# Designing a minibinder for a JAB domain-containing protein

The target is a JAB domain-containing protein from Thermaceae.

Target sequence: MRLCVRKGAWRAMWDDARARAPEEAVGLLVGRRGCAEAAWPLANASPHPLVHYFADPGELLQALRRADAEGLEVLALYHSHPAGRPRPSERDRAEASWRVPYVILGLPEGRARAYLLPEGEEVEIRVEP

Starting minibinder: GKSVVARYKGYFKIVKEYIKKQYPNEDYKEAIKEFLNIKIKYMPPEMTEEELKEMVKEILEEEEQ

Computed backbone of the complex, before any changes:
Amino acid sequence: MRLCVRKGAWRAMWDDARARAPEEAVGLLVGRRGCAEAAWPLANASPHPLVHYFADPGELLQALRRADAEGLEVLALYHSHPAGRPRPSERDRAEASWRVPYVILGLPEGRARAYLLPEGEEVEIRVEP
Amino acid sequence: GKSVVARYKGYFKIVKEYIKKQYPNEDYKEAIKEFLNIKIKYMPPEMTEEELKEMVKEILEEEEQ
């Protein structure tokens, strides 16, 4: 499996993650024809946002409504590890509830990797113009 | 399988509690149903619609008691 992300969406996702540091960012990658065209940041409603994410359910519901209305698909969920590696934590695995790839941004390394969770299979990311 | 169902139950229980606290004037039961109806296309294929509906019913019924 491969995850396609347009360069603009890739930059927007990273911009969000860097702006939210030291808190974890969370958001959606959305697009058409299997390629993410936009990154949609969501509020991190976790009571412990420095080490945990929880997408605000109200914002997430509104984002899903918008995707349907605009003919967009959710292609990935992203979140950041401001002090950690681009790898799923035990909590990320335990709380996984999406069948789409999870893109994890490790800010210290400056690297993003994608996984199918909870199984942990890595998904190749292709960034396209 | 059964571990997938348990993960979704856990997630929706957390979402339920969040909506009750942060959106106290909203009908959280309807919000949960709508959330599931939209999210169903992003859920694992091994769950049937009947299993999903029963899961939501179970979560909401814990509050009715």
């Amino acid at each position: 499996m491969r995850l396609c992300v347009r360069k603009g969406a890739w930059r927007a996702m990273w911009d969000d993650a860097r702006a939210r540091a030291p808190e974890e960012a969370v958001g959606l990658l959305v697009g058409r024809r299997g390629c993410a065209e936009a990154a949609w940041p969501l509020a991190n409603a976790s009571p412990h946002p420095l080490v945990h994410y929880f997408a605000d359910p109200g914002e997430l519901l509104q984002a899903l409504r918008r995707a349907d209305a605009e003919g967009l698909e959710v292609l990935a969920l992203y979140h950041s590890h401001p002090a950690g590696r681009p790898r799923p934590s035990e909590r990320d695995r335990a709380e996984a509830s999406w069948r789409v790839p999870y893109v994890i941004l490790g800010l210290p390394e400056g690297r993003a990797r994608a996984y199918l969770l909870p199984e942990g299979e890595e998904v190749e990311i292709r960034v396209e113009p | 399988g059964k571990s997938v169902v348990a993960r979704y139950k856990g997630y929706f229980k957390i979402v339920k509690e969040y909506i009750k606290k942060q959106y106290p004037n909203e009908d959280y039961k309807e919000a949960i149903k709508e959330f599931l109806n939209i999210k169903i296309k992003y859920m694992p294929p091994e769950m049937t619609e009947e299993e999903l509906k029963e899961m939501v019913k179970e979560i909401l019924e814990e509050e009715e008691q």

None of these binders has been made or tested, so every structure and binding outcome here is computed rather than measured.

Candidate 1. Y18M+K41W+P45Q is predicted to render the binder less potent than the starting design. On the binder's first helix, Met18 keeps the tyrosine's contacts with target Ala45, Phe54 and Pro57 but has no hydroxyl to bond with Asp56. On the second helix, Trp41 trades a salt bridge to target Asp68 for a backbone hydrogen bond to Arg99, which binder loop residue 45 now only grazes. Any of these changes could be responsible, and the starting design remains the current lead.

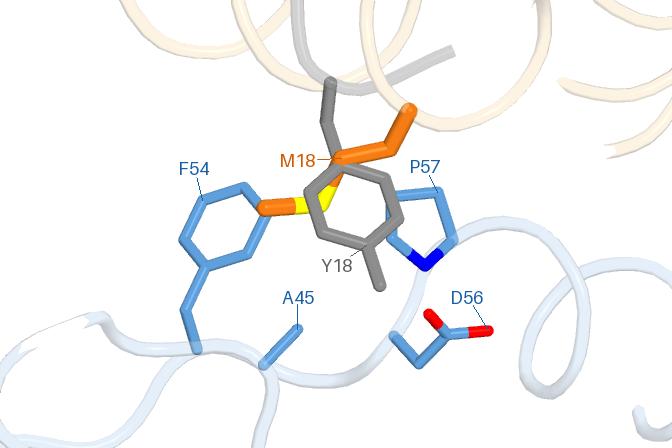
Y18M, with the old side chain in gray, the new one in orange, and target Ala45, Phe54, Asp56 and Pro57 in blue. Throughout, dashed lines are the polar contacts of just the one model drawn; only those that persist from model to model count as bonds in the text.

Candidate 2. Once Y18N+Y23H+E34W is introduced, the predicted interaction is severely undermined. In the current lead, Tyr18 and loop residue Tyr23 hydrogen-bond to target Asp56, while Glu34 on the second helix pairs with target Arg65. The mutant cannot be placed reliably on the target, so its contacts are unknown and no single mutation can be blamed.

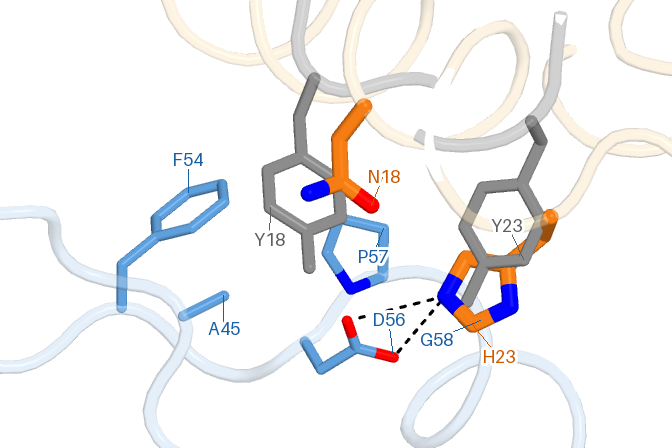
Y18N+Y23H beside target Ala45, Phe54, Asp56, Pro57 and Gly58.

Candidate 3. Carrying R7I+V15F+P44E, the binder is expected to attach less firmly. On the first helix, Arg7 hydrogen-bonds to the backbone of target Ala94, whereas Ile7 finds no lasting partner. Binder Tyr8 and Lys39 also lose their bonds to the backbone of target Ser97. Phe15 still rests on target Pro57 and Glu44 gains a salt bridge to target Arg99, but these apparently do not make up the difference.

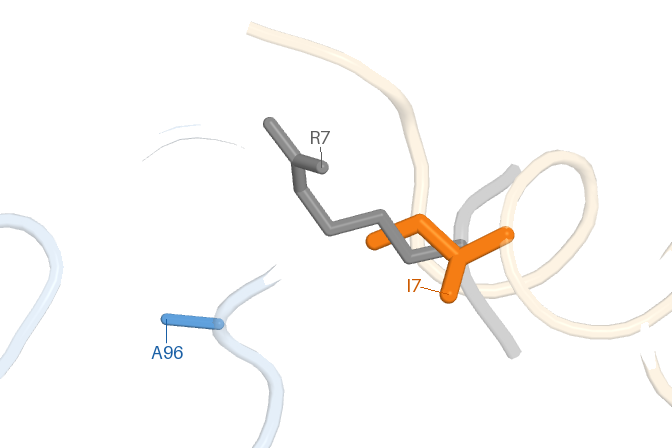
R7I near target Ala96, with the old binder laid onto the new pose.

Candidate 4. Bearing Y11G, the binder is predicted to bind less strongly. Tyr11 on its first helix lies against target Phe54, and the glycine version has no dependable pose. Glycine removes the aromatic ring and tends to loosen helices, either of which could explain the decline.

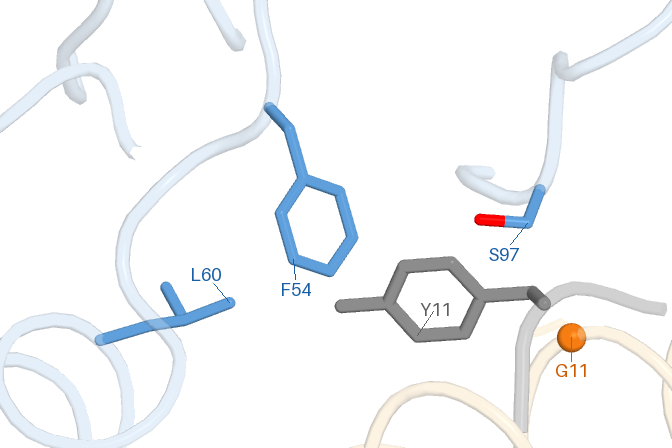
Y11G with target Phe54, Leu60 and Ser97.

Candidate 5. Y8K renders the binder less potent in the prediction. Tyr8, also on the first helix, sits against target Ser97 and hydrogen-bonds to its backbone. Lys8 only brushes target Ala96 and Ser97, and binder Pro45 loses touch with target Arg99. A slender, flexible lysine probably covers this patch less well than a broad ring.

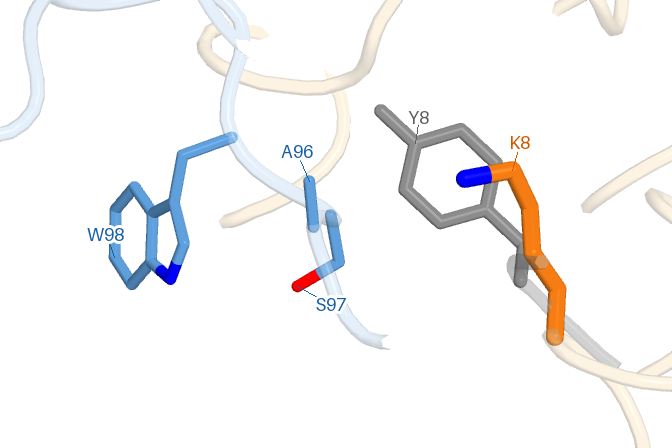
Y8K next to target Ala96, Ser97 and Trp98.

Candidate 6. Once K39Q is made, the modelled interaction stays about as it is in the current lead. Lys39 on the binder's second helix hydrogen-bonds to target Ser97 and leans on Trp98. Glutamine keeps the Trp98 contact and drops the hydrogen bonds, suggesting that they contribute little. The mutation is not carried forward.

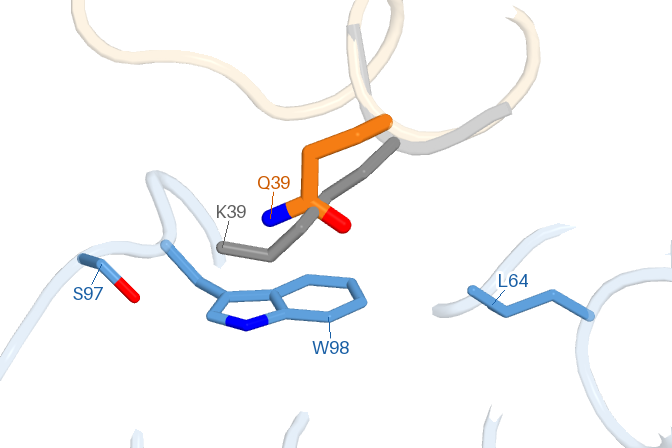
K39Q among target Leu64, Ser97 and Trp98.

Candidate 7. Carrying Y18S+F35D+I38M, the binder is predicted to hold on less firmly. Phe35 on its second helix covers target Pro57, Leu60 and Leu61, while Asp35 reaches only Leu61. Ser18 retains just target Pro57, and Met38 touches target Leu64 and Arg65 as isoleucine does. Placing a charge against a hydrophobic patch is a plausible cost, although its effect cannot be separated from those of the other mutations.

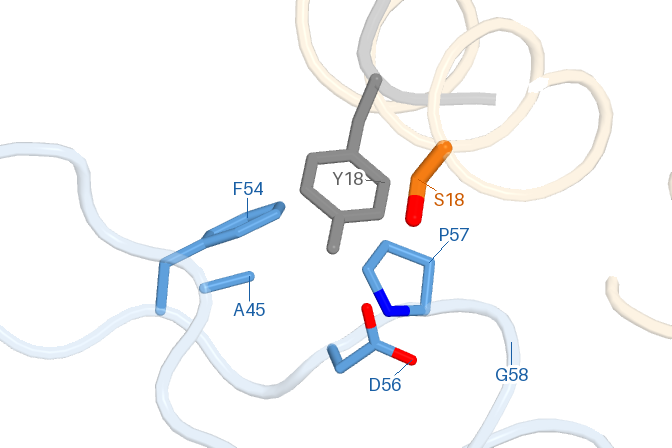
Y18S with target Ala45, Phe54, Asp56, Pro57 and Gly58.

Candidate 8. Bearing Y11Q, the binder is expected to bind less strongly. No trustworthy pose emerges to show what replaces the contact between binder Tyr11 and target Phe54. Glutamine suits a helix much better than glycine does, so the missing ring now looks like the more likely explanation for both results.

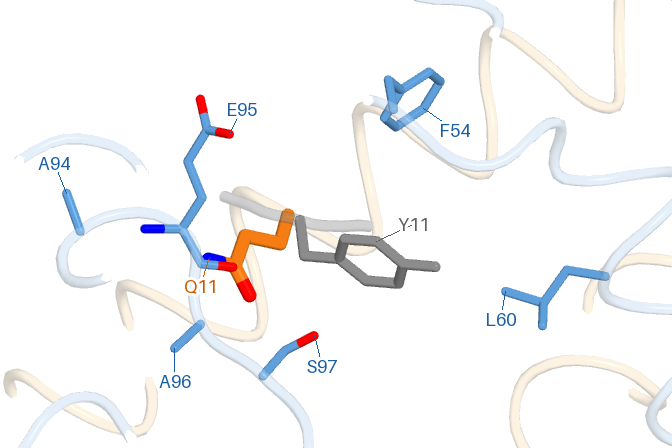
Y11Q with target Phe54, Leu60 and the stretch from Ala94 to Ser97.

Candidate 9. E34W leaves the binder's predicted potency about the same. Trp34 gives up the glutamate's salt bridge to target Arg65 but spreads across Leu61, Leu64, Arg65 and Asp68 on the target helix. Binder Glu26 takes over the pairing with Arg65, while binder Lys41 loses its bridge to Asp68. Gains and losses seem to cancel, and the current lead stays.

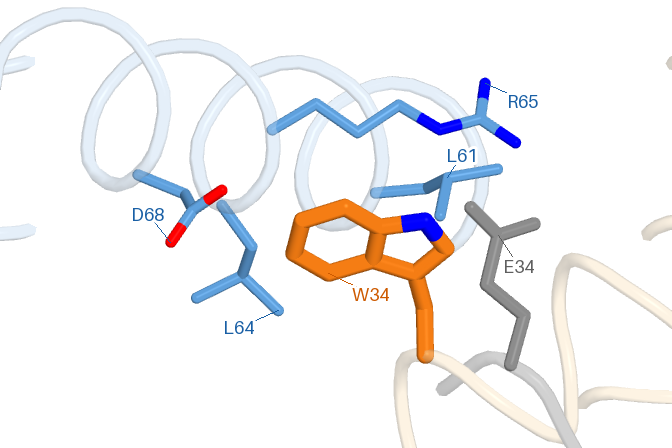
E34W against target Leu61, Leu64, Arg65 and Asp68.

Candidate 10. Once K39R is made, the computed interaction is essentially preserved. Binder Arg39 still lies against target Trp98 and bonds to the backbone of Ser97, though no longer to its side chain. Lysine, glutamine and arginine all supply the Trp98 contact, which may be why they fare alike. The current lead keeps its lysine.

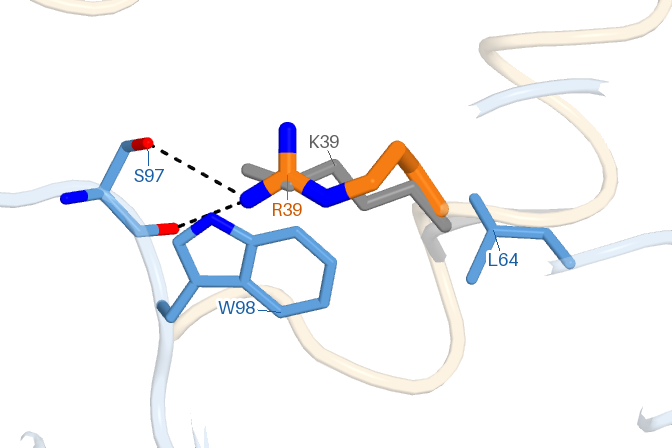
K39R beside target Leu64, Ser97 and Trp98.

Candidate 11. Carrying I14F+E34D+Y42V, the binder is expected to attach about as firmly as before. Phe14 maintains the first helix's contact with target Phe54, and Asp34 keeps the salt bridge to target Arg65. Val42, on the second helix, still touches target Val74 but lacks the tyrosine's Trp98 contact and its hydrogen bonds to the Val74 and Arg99 backbones. Other changes, including a bridge from binder Glu26 to target Arg65, may compensate. None of the mutations is kept.

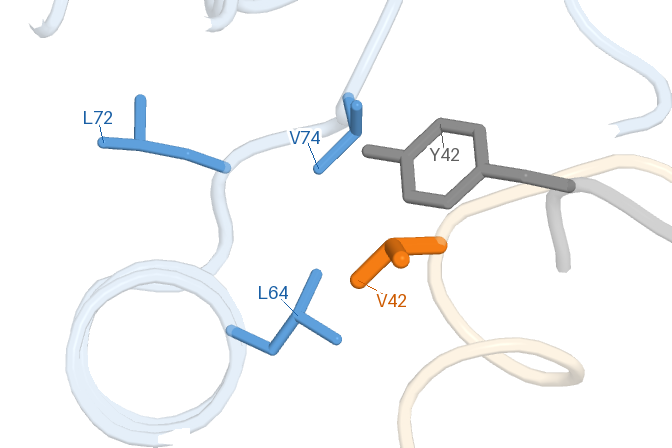
Y42V near target Leu64, Leu72 and Val74, with the old binder laid onto the new pose.

Candidate 12. Bearing V15M+I38R+Y42A, the binder is predicted to bind far less strongly. In the current lead, Val15 meets target Pro57, Ile38 meets target Leu64 and Arg65, and Tyr42 meets target Val74 and Trp98. The mutant's placement is too uncertain to yield contacts. Repulsion between binder Arg38 and target Arg65 might contribute, as might a gap left by the small Ala42.

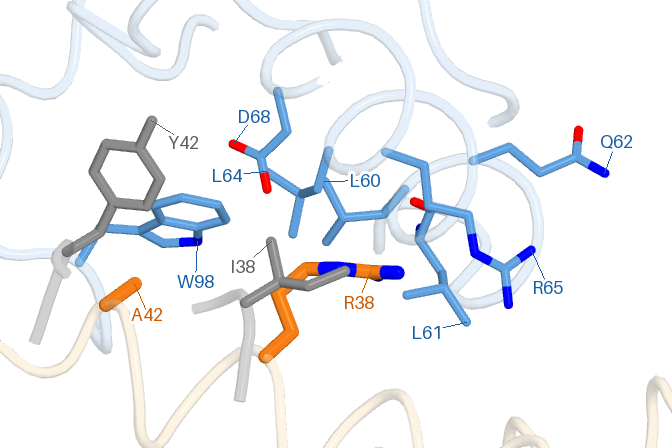
Y42A+I38R laid onto the earlier design's pose, near target Leu61, Leu64, Arg65, Asp68 and Trp98.

Candidate 13. Y11V+I38Q+K41H renders the binder much less potent in the prediction. It removes the ring that meets target Phe54, puts a polar group where isoleucine meets target Leu64, and replaces the lysine paired with target Asp68. The result fits the earlier losses at binder position 11, but without a reliable pose, contacts cannot explain its size.

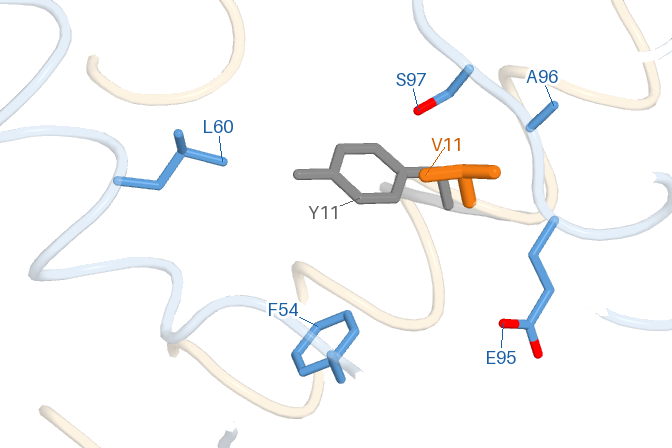
Y11V laid onto the earlier design's pose, with target Phe54, Leu60, Glu95, Ala96 and Ser97.

Candidate 14. Once V15Y is made, the predicted interaction is weakened. The binder's compact Val15 rests on target Pro57, and the tyrosine version finds no convincing placement. Bulk may be a problem, but phenylalanine keeps the Pro57 contact in candidate 3, so the added hydroxyl could also matter.

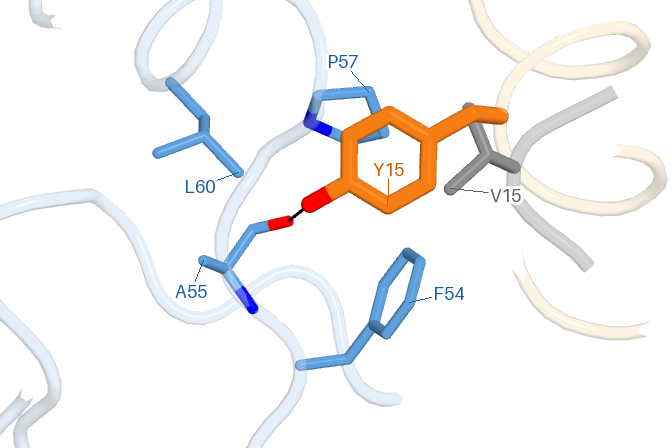
V15Y with target Phe54, Ala55, Pro57 and Leu60.

Candidate 15. Carrying E34L, the binder is expected to attach less firmly. Glu34 touches target Leu61 and forms a salt bridge with Arg65, while the leucine version has no well-defined pose. Lost charge cannot be the whole story, since tryptophan is tolerated here. Perhaps leucine offers neither the charge of an acid nor enough surface to replace it.

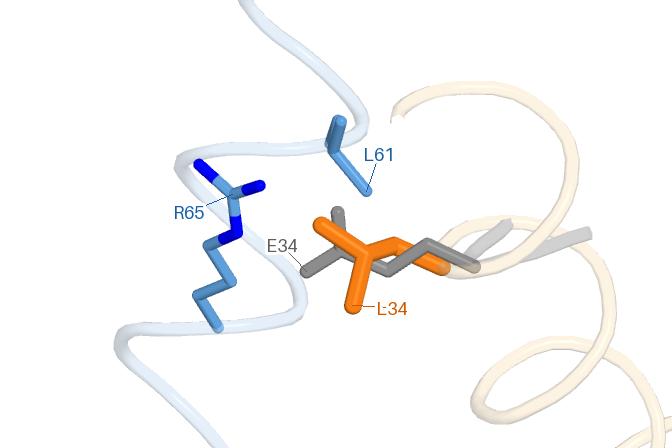
E34L beside target Leu61 and Arg65.

Candidate 16. Bearing I38L, the binder is predicted to bind far more strongly. Leu38 keeps the contacts with target Leu64 and Arg65 and also reaches Asp68. Binder Tyr42 now touches target Leu64, and binder Pro44 meets target Trp98. Farther away, Tyr18 switches its hydrogen bond from target Asp56 to the Ala45 backbone, and Tyr8 loses its bond to target Ser97. Leucine branches farther from the backbone than isoleucine and favors helices more, which may let the two surfaces fit more closely. This design becomes the current lead.

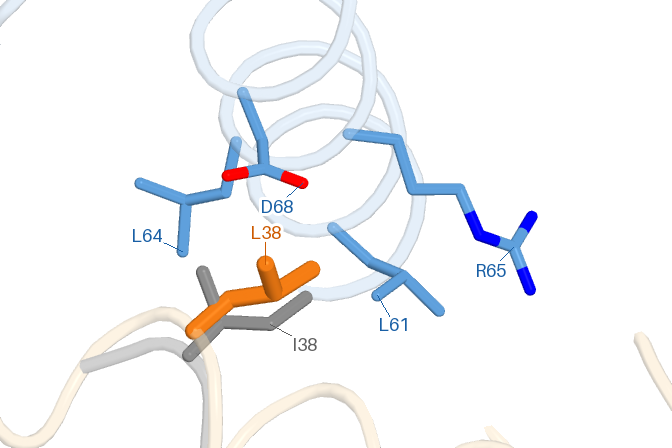
I38L against target Leu61, Leu64, Arg65 and Asp68.

Candidate 17. R7L, added to the I38L design, is predicted to render the binder less potent. In the current lead, Arg7 lies along target Glu95 and hydrogen-bonds to the backbone of Ala96. Leu7 makes no persistent contact, just like isoleucine in candidate 3. This position seems to need reach and a polar tip, and the arginine stays.

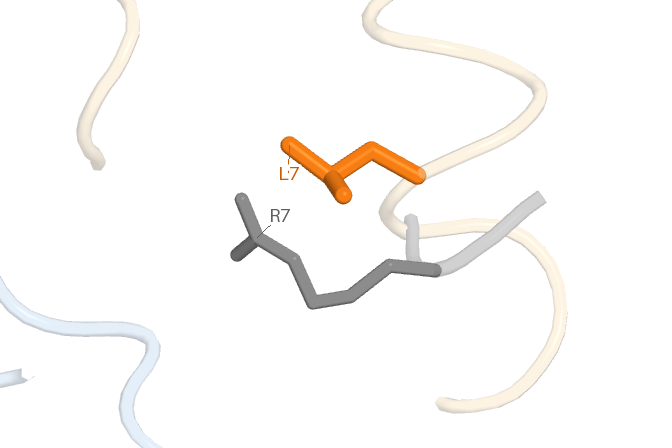
R7L, with the old binder laid onto the new pose and no target residue close enough to draw.

Candidate 18. Once L38M is made, the modelled interaction is sharply undermined. Binder Met38 still touches target Leu64 and Arg65 but misses Asp68, as isoleucine does. All three side chains are hydrophobic and similar in size, so the preference probably comes from leucine's shape. Leu38 is retained.

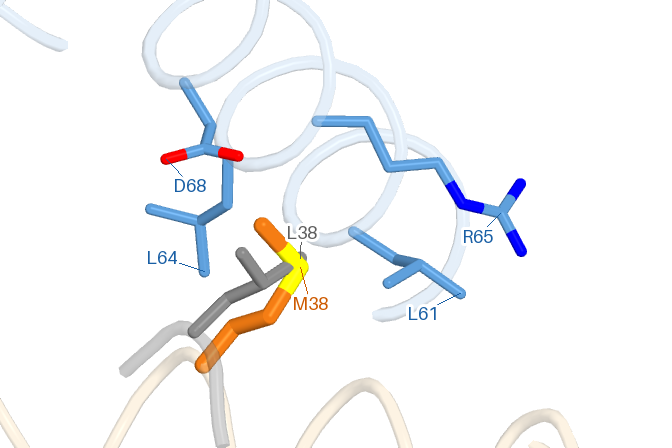
L38M with target Leu61, Leu64, Arg65 and Asp68.

Candidate 19. Carrying A6K+Y18E+I19L, the binder is expected to attach more firmly. Leu19 on the first helix settles against target Pro57, which Ile19 only grazes, and binder Phe35 regains contact with the same proline. Position 6 has no stable target contact before or after. Glu18 keeps touching Pro57 but gives up target Ala45 and Phe54 and sits near the like-charged Asp56, which looks unfavorable. Better packing around Pro57 may outweigh that cost, though no candidate tests these mutations singly. All three are carried forward.

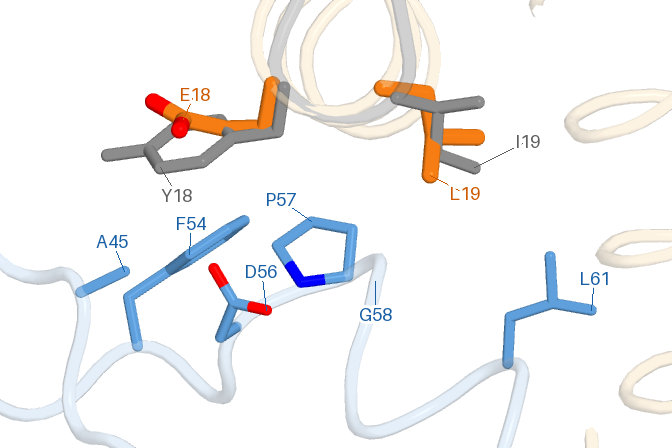
Y18E+I19L with target Ala45, Phe54, Asp56, Pro57, Gly58 and Leu61.

The best design overall is candidate 19, which carries A6K+Y18E+I19L+I38L and is predicted to bind far more strongly than the starting design.

Final sequence: GKSVVKRYKGYFKIVKEELKKQYPNEDYKEAIKEFLNLKIKYMPPEMTEEELKEMVKEILEEEEQ

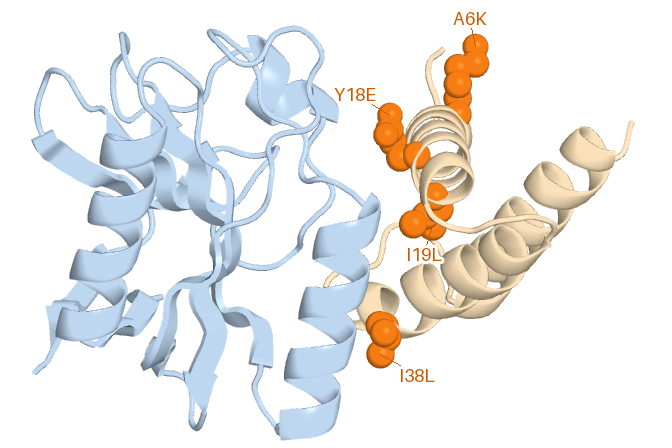
The final complex, with the target in pale blue, the binder in pale orange and the side chains changed by A6K+Y18E+I19L+I38L as orange spheres.

For this target, the predictions favor closely fitted hydrophobic side chains along the target helix running from Pro57 to Asp68. The clearest preference is for leucine at binder position 38, against target Leu64, Arg65 and Asp68, where even isoleucine and methionine fall far short. Binder Val15, Leu19 and Phe35 gather around target Pro57, though the evidence for the last two comes only from combined mutations. On the first helix, the predictions also favor aromatic Tyr11 against target Phe54, Tyr8 against target Ser97, and a long hydrogen-bond donor, Arg7, reaching the target backbone near Ala96.

Other binder positions look more forgiving. Position 39 accepts lysine, glutamine or arginine beside target Trp98. Position 34 accepts an acid or a broad tryptophan beside target Arg65. Tyr18 and Tyr42 both appear well connected at the start, yet each can be replaced in at least one combination without a predicted loss.

The predictions argue against removing the rings at binder positions 8 and 11, swapping Arg7 for a shorter hydrophobic residue, or placing tyrosine at 15 or leucine at 34. Charged or polar residues at 35 and 38 also look risky, although they appear only alongside other mutations. At those positions, the favored choice is a hydrophobic side chain shaped to fit the target helix.